The target is a DUF2487 domain-containing protein from Bacillaceae.

Target sequence: MKWTAKDVDMYQQAKEYVDTALVPCVPIGITNMKAFAEMSEHTLFIANEVERQFKGRVMLFPPLTYFVQEQIQARVYEWINMLKQAGFQHICFLTSHADIADESFVYVPALPLEHADGAYKQKVMRQQVEQVMDALVAKWTLKN

Starting minibinder sequence: DEEALDYLLMFLFFAMQKEMPKFSNEKKDKVYQIYIKFRRNLDYKNPEKAFEKFLKELEKISPKLKKVQEELIEEFFEEEKKQ

Modelled complex:
């Protein structure tokens, strides 16, 4: 399910099945704005593909946006609490900005594009989509 | 129609989730790996080969789940022919 009124109507009828929240985390930096925009595009592309692959269990939320100087831990905690109150059993934050050592985060670094051709880019994107899918399957199949 | 196929895939996943609580964690993981492989090989223009492979692999794990999935897929293609 994506964050649209149509999909939310469907989600409301299928709450027992759509139990996983996927939240893209996208940073805003005033210095190097292009690099942060590319990072956000990458994060959103991966998140959209993961939802499409697991349509029927994953709700893709609007991104958590933040300035890079913010301390986002309190906001992340609030998102977890609110999403659990809504009935989501599993919550996954997706980021390209930093590798956060927290089980609710999955890190998908932006590509080094200087040598990239279309085939290489597509391969790396598929690998990162599958990395996130594997992280979600681990949540769904383990008692952690 | 890609949209119609996306709705079929969603209903296939709903049916999987309905049966999954009965499975061990090991069996659940096998089913998810079969599904990931199926999605990797799915061609929206020619989906039939991927569906056949998916059903064949599911049968090895759960004939009941394979039957439920097969019925949904067959109903989808019957509706496509009527339109």
């Amino acid at each position: 399910m994506k964050w649209t009124a149509k999909d939310v109507d469907m989600y409301q009828q299928a709450k027992e099945y759509v139990d996983t929240a996927l939240v893209p985390c996208v940073p805003i930096g005033i210095t190097n704005m292009k690099a942060f925009a590319e990072m956000s595009e990458h994060t959103l592309f991966i998140a959209n593909e993961v939802e499409r692959q697991f349509k029927g269990r994953v709700m893709l939320f609007p991104p958590l946006t933040y300035f890079v100087q913010e301390q986002i831990q309190a906001r992340v905690y609030e998102w977890i609490n609110m999403l659990k109150q809504a009935g989501f059993q599993h919550i996954c934050f997706l980021t390209s900005h930093a590798d956060i050592a927290d089980e609710s985060f999955v890190y998908v670094p932006a590509l080094p594009l200087e040598h990239a051709d279309g085939a290489y880019k597509q391969k790396v994107m598929r690998q990162q989509v599958e990395q996130v899918m594997d992280a979600l399957v681990a949540k769904w199949t383990l008692k952690n | 129609d890609e949209e119609a196929l996306d709705y079929l895939l969603m209903f296939l996943f709903f049916a999987m989730q309905k049966e999954m609580p009965k499975f061990s964690n090991e069996k659940k993981d096998k089913v998810y790996q079969i599904y990931i492989k199926f999605r990797r090989n799915l061609d929206y223009k020619n989906p039939e080969k991927a569906f056949e492979k998916f059903l064949k692999e599911l049968e090895k794990i759960s004939p009941k789940l394979k039957k439920v999935q097969e019925e949904l897929i067959e109903e989808f293609f019957e509706e496509e022919k009527k339109q």

Every structure and binding outcome here comes from computation, not from experiment.

## Trial 1: D6Y and R39E

What do D6Y and R39E do, given that binder Asp6 only grazes target Lys55, while binder Arg39 lies against target Gln53 and hydrogen-bonds to the target backbone at Arg52 and Gln53?

Predicted binding is far weaker than for the starting design, and no reliable bound arrangement emerges. Glutamate cannot donate hydrogen bonds to backbone carbonyls as arginine can, a plausible cause, though either mutation could be responsible.

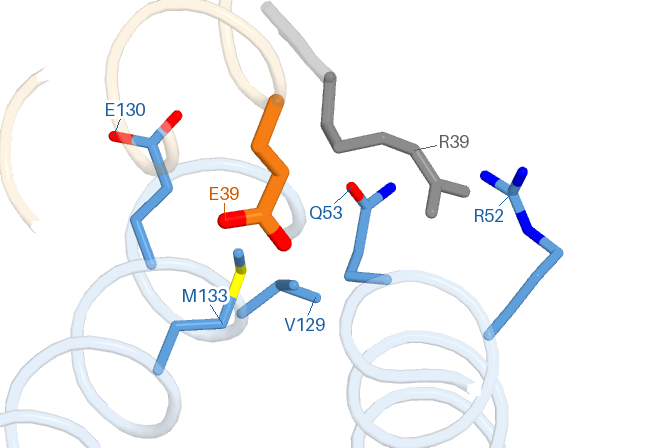
R39E is laid onto the earlier design's pose near target Arg52, Gln53 and Glu130, with the old side chain gray, the new one orange and target residues blue. Each close-up shows one of several predicted models, with close polar atoms joined by dashes; the description keeps to bonds found in a majority of the models.

## Trial 2: R39T

Binder Arg39 makes its hydrogen bonds close to the like charge of target Arg52, so what happens when R39T makes the position neutral?

The variant scores far below the running best. Threonine still touches target Gln53 but makes neither backbone bond, and several contacts shift elsewhere. It is probably too short, and those bonds seem worth more than relief from the repulsion.

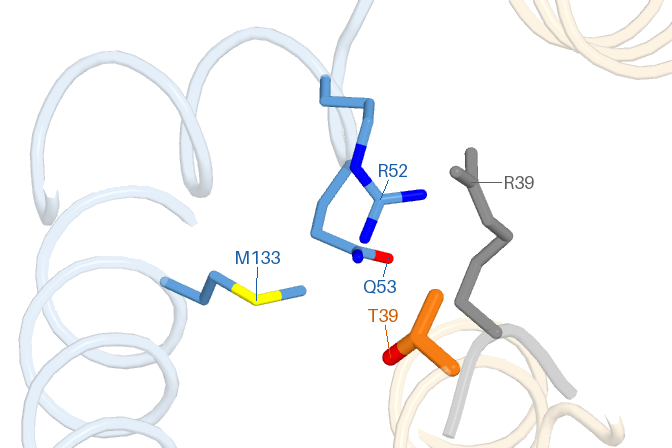
R39T is shown with target Arg52, Gln53 and Met133.

## Trial 3: L9F and F13Y

How do L9F and F13Y fare in the binder's first helix, where Leu9 brushes target Lys55 and Phe13 rests on target Phe54, Gly56 and Arg57?

Predicted affinity is much lower, and the binder's placement becomes uncertain. Both side chains grow, so crowding is possible, but there are no dependable contacts to explain the loss.

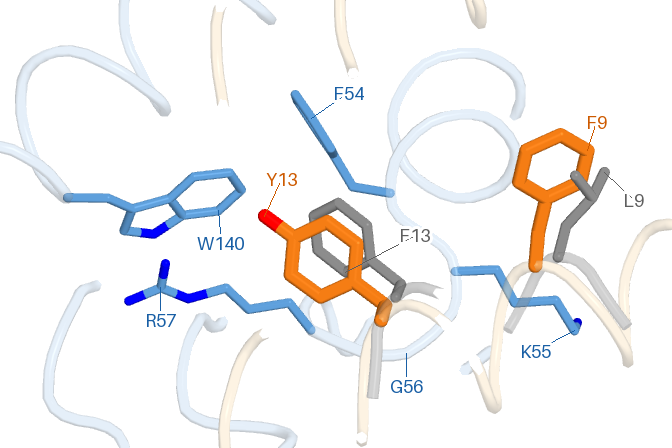
F13Y and L9F appear beside the target stretch from Phe54 to Arg57.

## Trial 4: P21K

Binder Pro21, in the first helix, has no lasting contact with the target. Does P21K make a difference?

The mutation is predicted to boost binding and is carried forward in the running best. Lys21 forms a salt bridge with target Glu16, and binder Asp29 settles against target Thr141. The charge pair may help, as may removing a proline, which tends to disrupt helices.

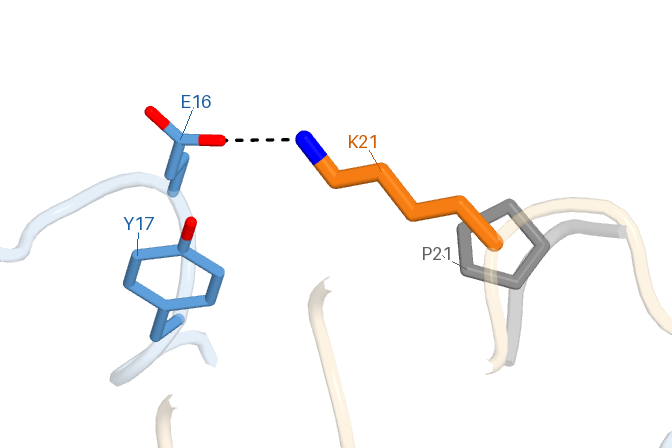
P21K is shown with target Glu16 and Tyr17.

## Trial 5: L9F and R39H

What comes of combining L9F, at the fringe of target Lys55, with R39H, which replaces the arginine bonded to the target backbone at Arg52 and Gln53?

Predicted binding is weaker than for the running best. Binder Phe9 finds no steady partner, while His39 keeps the packing and backbone bond to target Gln53 but loses the bond to Arg52. Histidine looks like a partial substitute, although L9F may share the blame.

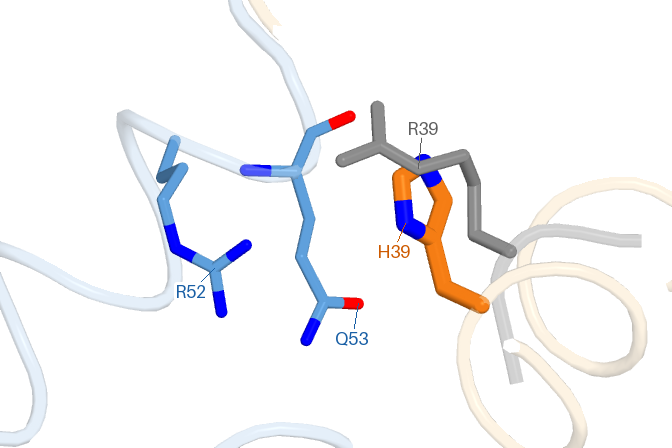
R39H is drawn beside target Arg52 and Gln53.

## Trial 6: N25Q and Q33M

In the binder's second helix, Asn25 sits against target Thr141 and Leu142, and Gln33 just reaches target Val137. What do N25Q and Q33M change?

The pair is predicted to destabilize the complex. Binder Gln25 and Asp29 each gain a hydrogen bond to target Thr141, but the Leu142 contact disappears and binder Met33 engages nothing consistently. The contacts give no clear explanation, and extra hydrogen bonds evidently guarantee little.

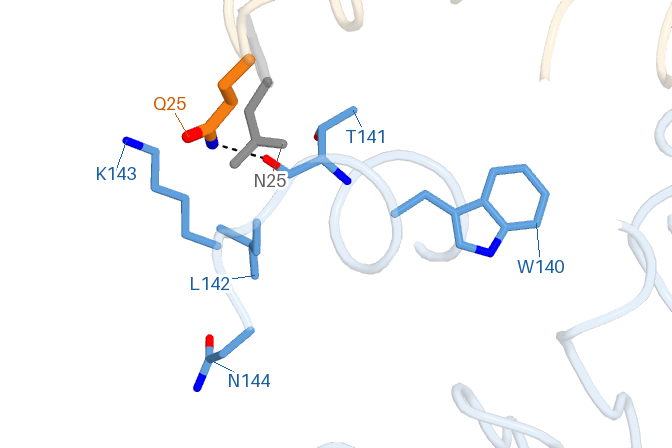
N25Q appears with the target segment from Trp140 to Asn144.

## Trial 7: R39L

Can R39L put a hydrophobic side chain to use where binder Arg39 both leans on target Gln53 and bonds to the target backbone?

Predicted affinity is far lower. Leucine preserves the packing on Gln53 but has no side-chain hydrogen-bond donor. With no contact changes elsewhere, this is good evidence that the two backbone bonds are what make arginine valuable.

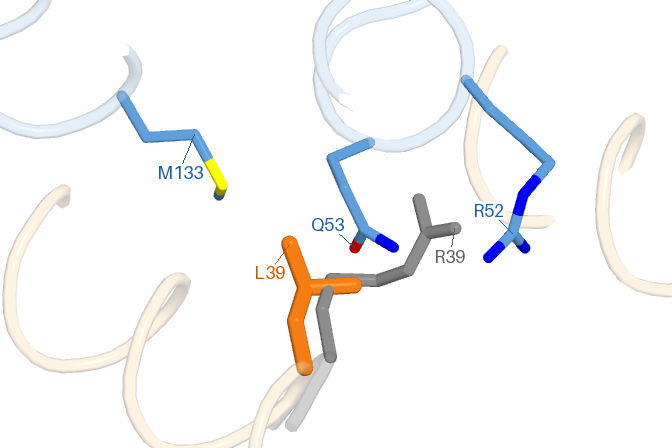
R39L is shown with target Arg52, Gln53 and Met133.

## Trial 8: F13Y

What does F13Y do alone, adding a hydroxyl to the binder ring that covers target Phe54, Gly56 and Arg57?

It scores below the running best. Tyr13 now touches target Tyr17 and bonds to its backbone, but leaves Phe54. Binder Gln17 loses its contacts with target Gly56 and Arg57, and binder Lys18 comes off target Tyr17. Accommodating the hydroxyl appears to shift the ring at its neighbors' expense.

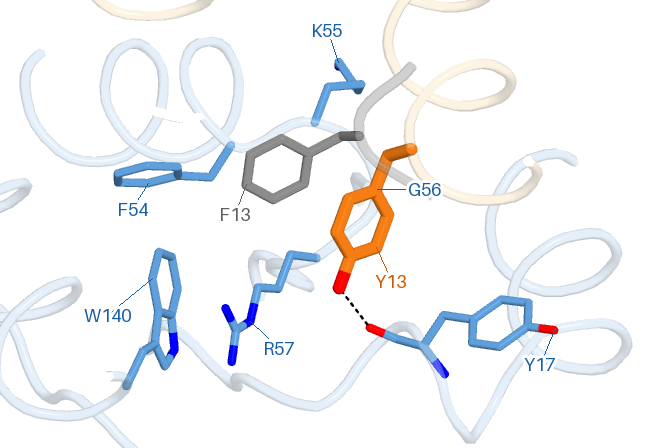
F13Y is drawn among target Tyr17, Phe54, Gly56 and Arg57.

## Trial 9: M10R and Q33S

Binder Met10 nestles among the target's Met1, Met10 and Lys55, while binder Gln33 skims target Val137. How does the complex respond to M10R and Q33S?

Together they are predicted to diminish binding sharply. Arg10 retains only target Lys55, Ser33 has no steady contact, and binder Phe13 and Phe14 lose some packing. The likelier cause is a positive charge placed beside two methionines and a lysine, though M10R is not tested alone.

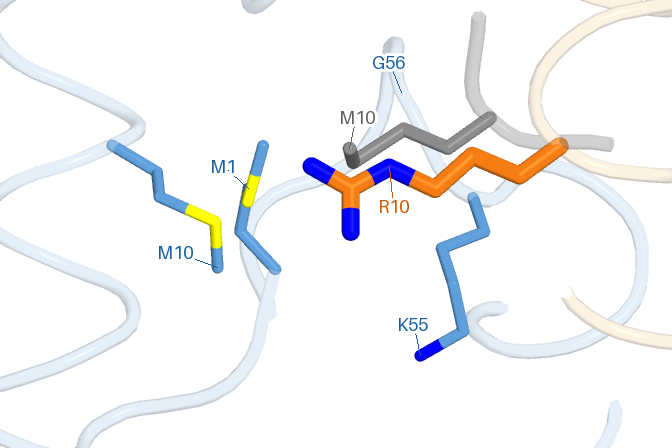
M10R appears with target Met1, Met10, Lys55 and Gly56.

## Trial 10: N25R and Y35I

What follows from N25R, at the contact with target Thr141 and Leu142, together with Y35I, which replaces a ring resting on target Phe54?

Predicted binding is much weaker. Binder Arg25 bonds to the backbone of target Thr141, but binder Asp29 loses its contact there, and Ile35 hardly reaches Phe54. Isoleucine branches close to the backbone and may cover that ring poorly, but either mutation could contribute.

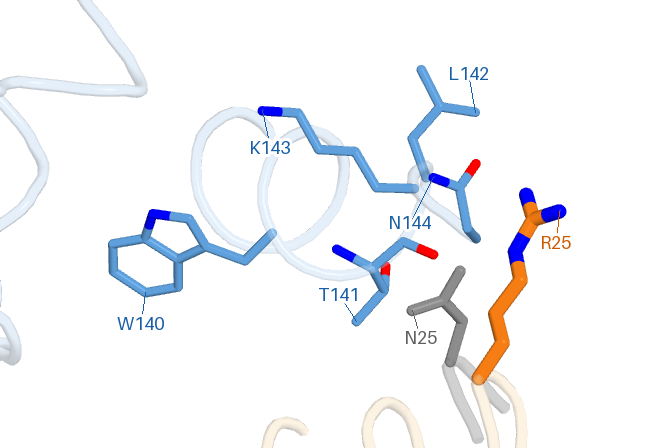
N25R is shown along the target segment from Trp140 to Asn144.

## Trial 11: Q17L and Y35Q

Binder Gln17 touches target Tyr17 and Arg57 and bonds to the backbone of Gly56, while binder Tyr35 meets target Phe54. Where do Q17L and Y35Q lead?

The variant scores far below the running best. Leu17 keeps the packing without the hydrogen bond, and Gln35 leaves Phe54, only grazing target Gln53. Binder Phe13 and Lys18 also lose contacts. Giving up both a backbone bond and a hydrophobic contact probably accounts for the drop.

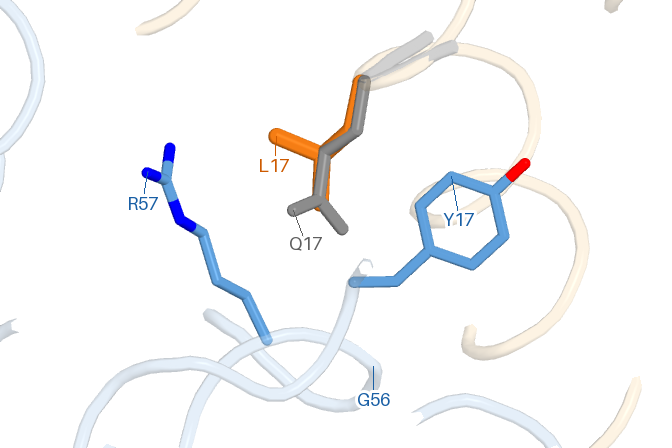
Q17L is drawn with target Tyr17, Gly56 and Arg57.

## Trial 12: N25E and I36Y

What is the effect of N25E, next to target Thr141 and Leu142, plus I36Y, where isoleucine fits against target Phe54 and Met133?

The pair is predicted to destabilize the complex severely. Binder Glu25 has no persistent contact, and Tyr36 loses Met133 and nearly all contact with Phe54. Tyrosine may be too bulky for this spot, although the loss at position 25 could matter too.

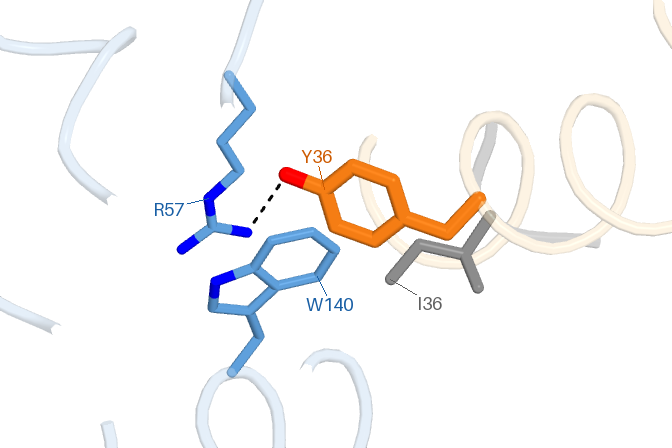
I36Y is shown near target Arg57 and Trp140, with the old binder laid onto the new pose.

## Trial 13: Y35L

Binder Tyr35 presents an aromatic ring to target Phe54. What happens when Y35L takes that ring away?

Predicted affinity is about the same, and the running best keeps tyrosine. Leucine also lies against Phe54, suggesting that hydrophobic contact matters more here than aromaticity. That fits the earlier isoleucine and glutamine variants, neither of which maintains this packing.

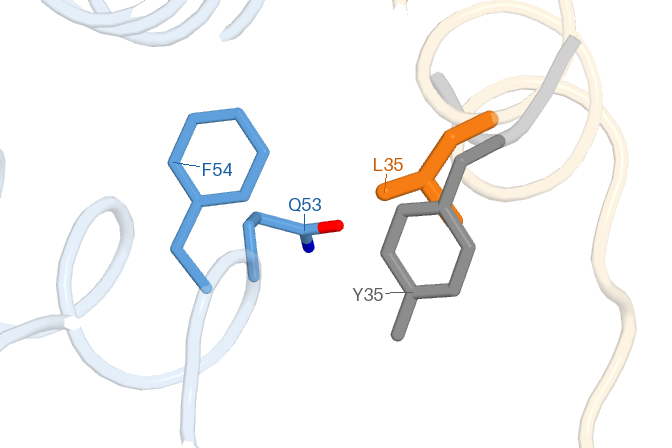
Y35L appears beside target Gln53 and Phe54.

## Trial 14: I36L

Does I36L, which moves a branch without changing size, matter where binder Ile36 meets target Phe54 and Met133?

The variant scores roughly level with the running best and is not adopted. Leucine keeps both contacts and adds target Val137, to no evident benefit. This hydrophobic patch seems to accept either shape of a medium-sized aliphatic side chain.

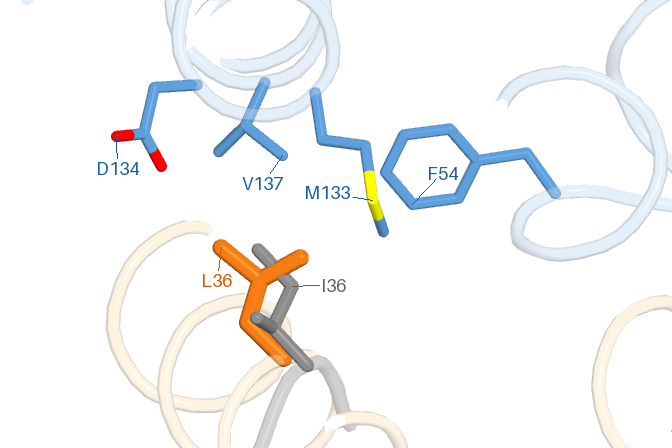
I36L is shown with target Phe54, Met133 and Val137.

## Trial 15: L9W

Binder Leu9 makes only glancing contact with target Lys55. What does the much larger side chain of L9W do?

Predicted binding is far weaker. Trp9 hydrogen-bonds to the backbone of target Gln53, while binder Arg39 loses its own bond there and binder Tyr35 comes off target Phe54. The indole appears to compete for an occupied partner and displace more useful contacts.

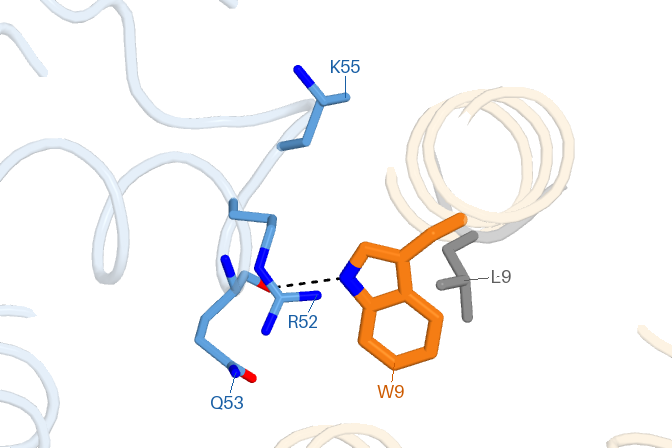
L9W is drawn with target Arg52, Gln53 and Lys55.

## Trial 16: F13Y and Y32F

What if F13Y, at the contact with target Phe54, Gly56 and Arg57, is joined by Y32F, which alters a tyrosine that bonds to target Arg57 and touches Val137, Trp140 and Thr141?

Predicted affinity is much lower. Binder Tyr13 again trades target Phe54 for Tyr17, and Phe32 retains only Trp140. Since F13Y alone costs less, the hydroxyl of binder Tyr32 probably matters, perhaps holding the ring in place through its bond to Arg57.

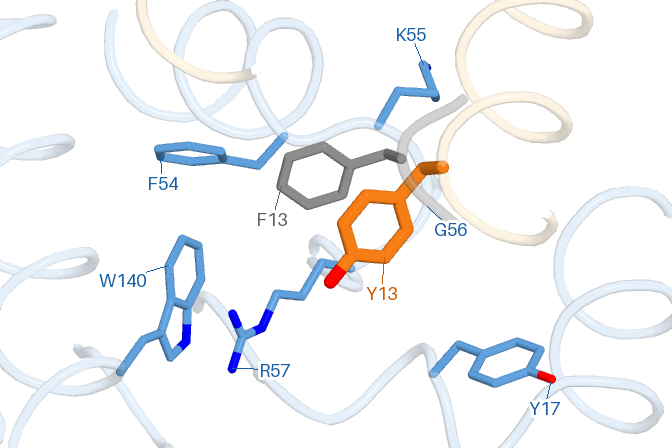
F13Y appears with target Tyr17, Phe54, Arg57 and Trp140.

## Trial 17: F13E and F14M

Binder Phe13 covers target Phe54, Gly56 and Arg57, and binder Phe14 touches target Met1, Ala14, Tyr17 and Gly56. What happens when F13E and F14M replace both rings?

Predicted binding is stronger, and both mutations join P21K in the running best. Glu13 stays against target Phe54 and Gly56 and adds hydrogen bonds to the backbone of Lys55 and Gly56. Met14 keeps all its predecessor's partners except Met1. Elsewhere, binder Glu2 forms a salt bridge with target Arg52, and binder Tyr7 bonds to target Asp7.

A carboxylate is well suited to accepting hydrogen bonds from a loop's backbone NH groups, which may explain the gain, but neither mutation can be credited alone.

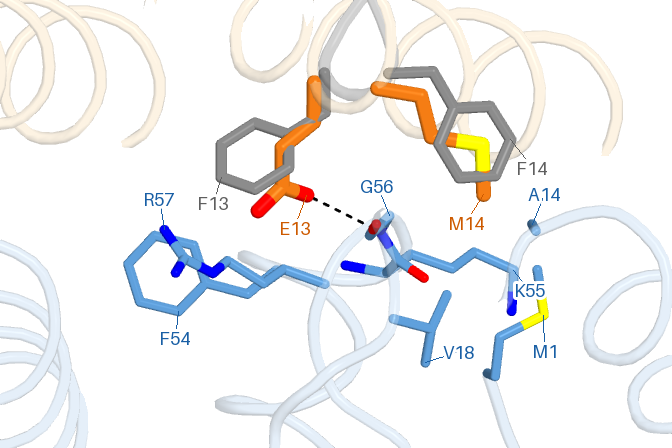
F13E and F14M are shown with target Met1, Ala14, Phe54, Lys55 and Gly56.

## Trial 18: M14L and D29Y

How do M14L and D29Y fare, with binder Met14 resting on target Ala14, Tyr17 and Gly56, and binder Asp29 on target Thr141?

Predicted binding is essentially unchanged, so neither is kept. Leu14 holds the same three partners, and Tyr29 extends its contacts to target Val137 and Lys143. Both positions seem tolerant, unless opposing effects are cancelling out.

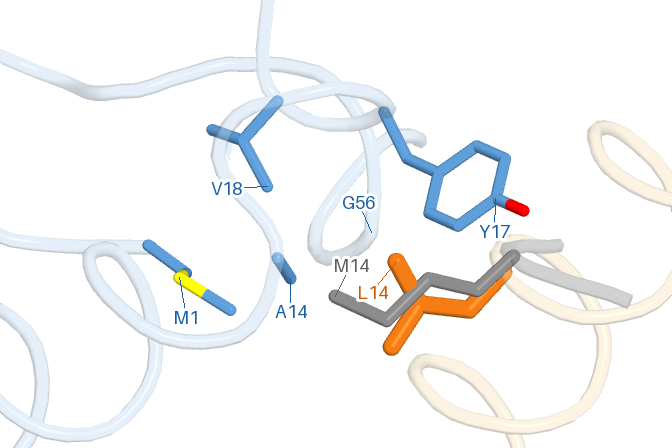
M14L is drawn with target Ala14, Tyr17 and Gly56.

## Trial 19: E13R and R40Y

Binder Glu13 bonds to the target backbone at Lys55 and Gly56, and binder Arg40 forms a salt bridge with target Glu130. What do E13R and R40Y bring?

They are predicted to diminish binding greatly, leaving no trustworthy model of the complex. Arginine cannot take over glutamate's role as an acceptor and would sit near target Lys55 and Arg57, while tyrosine cannot form the salt bridge. Either could underlie the loss.

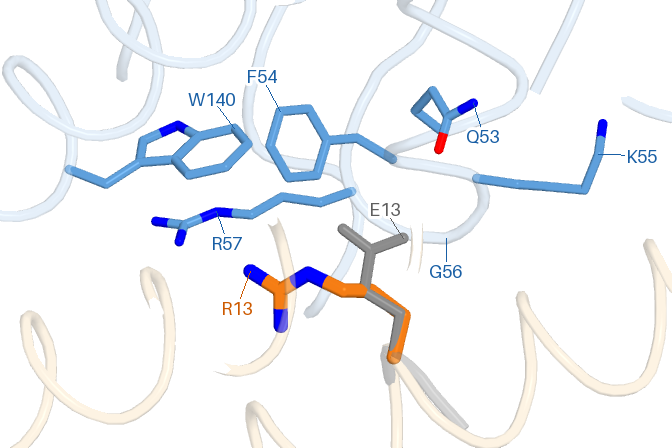
E13R appears beside target Phe54, Lys55, Gly56 and Arg57.

## What this target wants

The best design overall carries F13E, F14M and P21K. Its predicted affinity is far higher than that of the starting design, and its interface is modelled with confidence.

Final sequence: DEEALDYLLMFLEMAMQKEMKKFSNEKKDKVYQIYIKFRRNLDYKNPEKAFEKFLKELEKISPKLKKVQEELIEEFFEEEKKQ

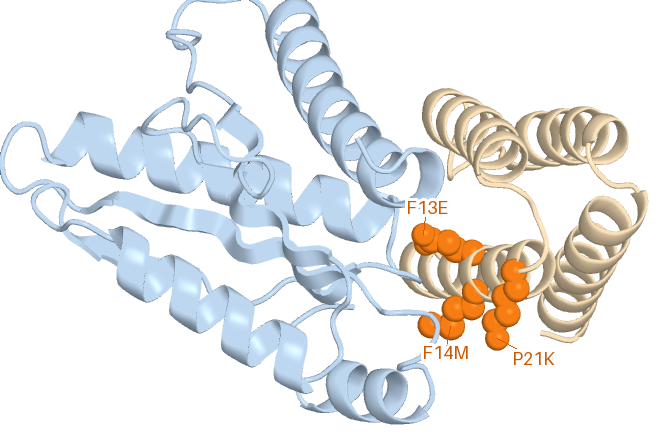
The whole final complex is shown with the target pale blue, the binder pale orange and the side chains that differ from the start as orange spheres.

The predictions favor a binder that hydrogen-bonds to the target backbone from Arg52 to Gly56. Binder Arg39 serves one end of this stretch as a long donor, and every variant replacing it scores lower. Binder Glu13 and Gln17 serve the other end, while Tyr32 offers its hydroxyl to target Arg57.

Around those bonds, the predictions favor hydrophobic side chains that fit: methionine at binder position 10 near target Met1, methionine or leucine at 14 against target Ala14 and Tyr17, tyrosine or leucine at 35 on target Phe54, and isoleucine or leucine at 36 on target Met133. Binder Arg40 complements target Glu130. Lysine is preferred to proline at binder position 21, though its salt bridge to target Glu16 is not among the final model's contacts.

The predictions argue against aromatic bulk at binder positions 9 and 36, positive charge at 10 and 13, and tyrosine at 13, with the caution that several of these appear only in paired mutations. Above all, they discourage gaining a new contact at the cost of the existing bonds to the target's backbone.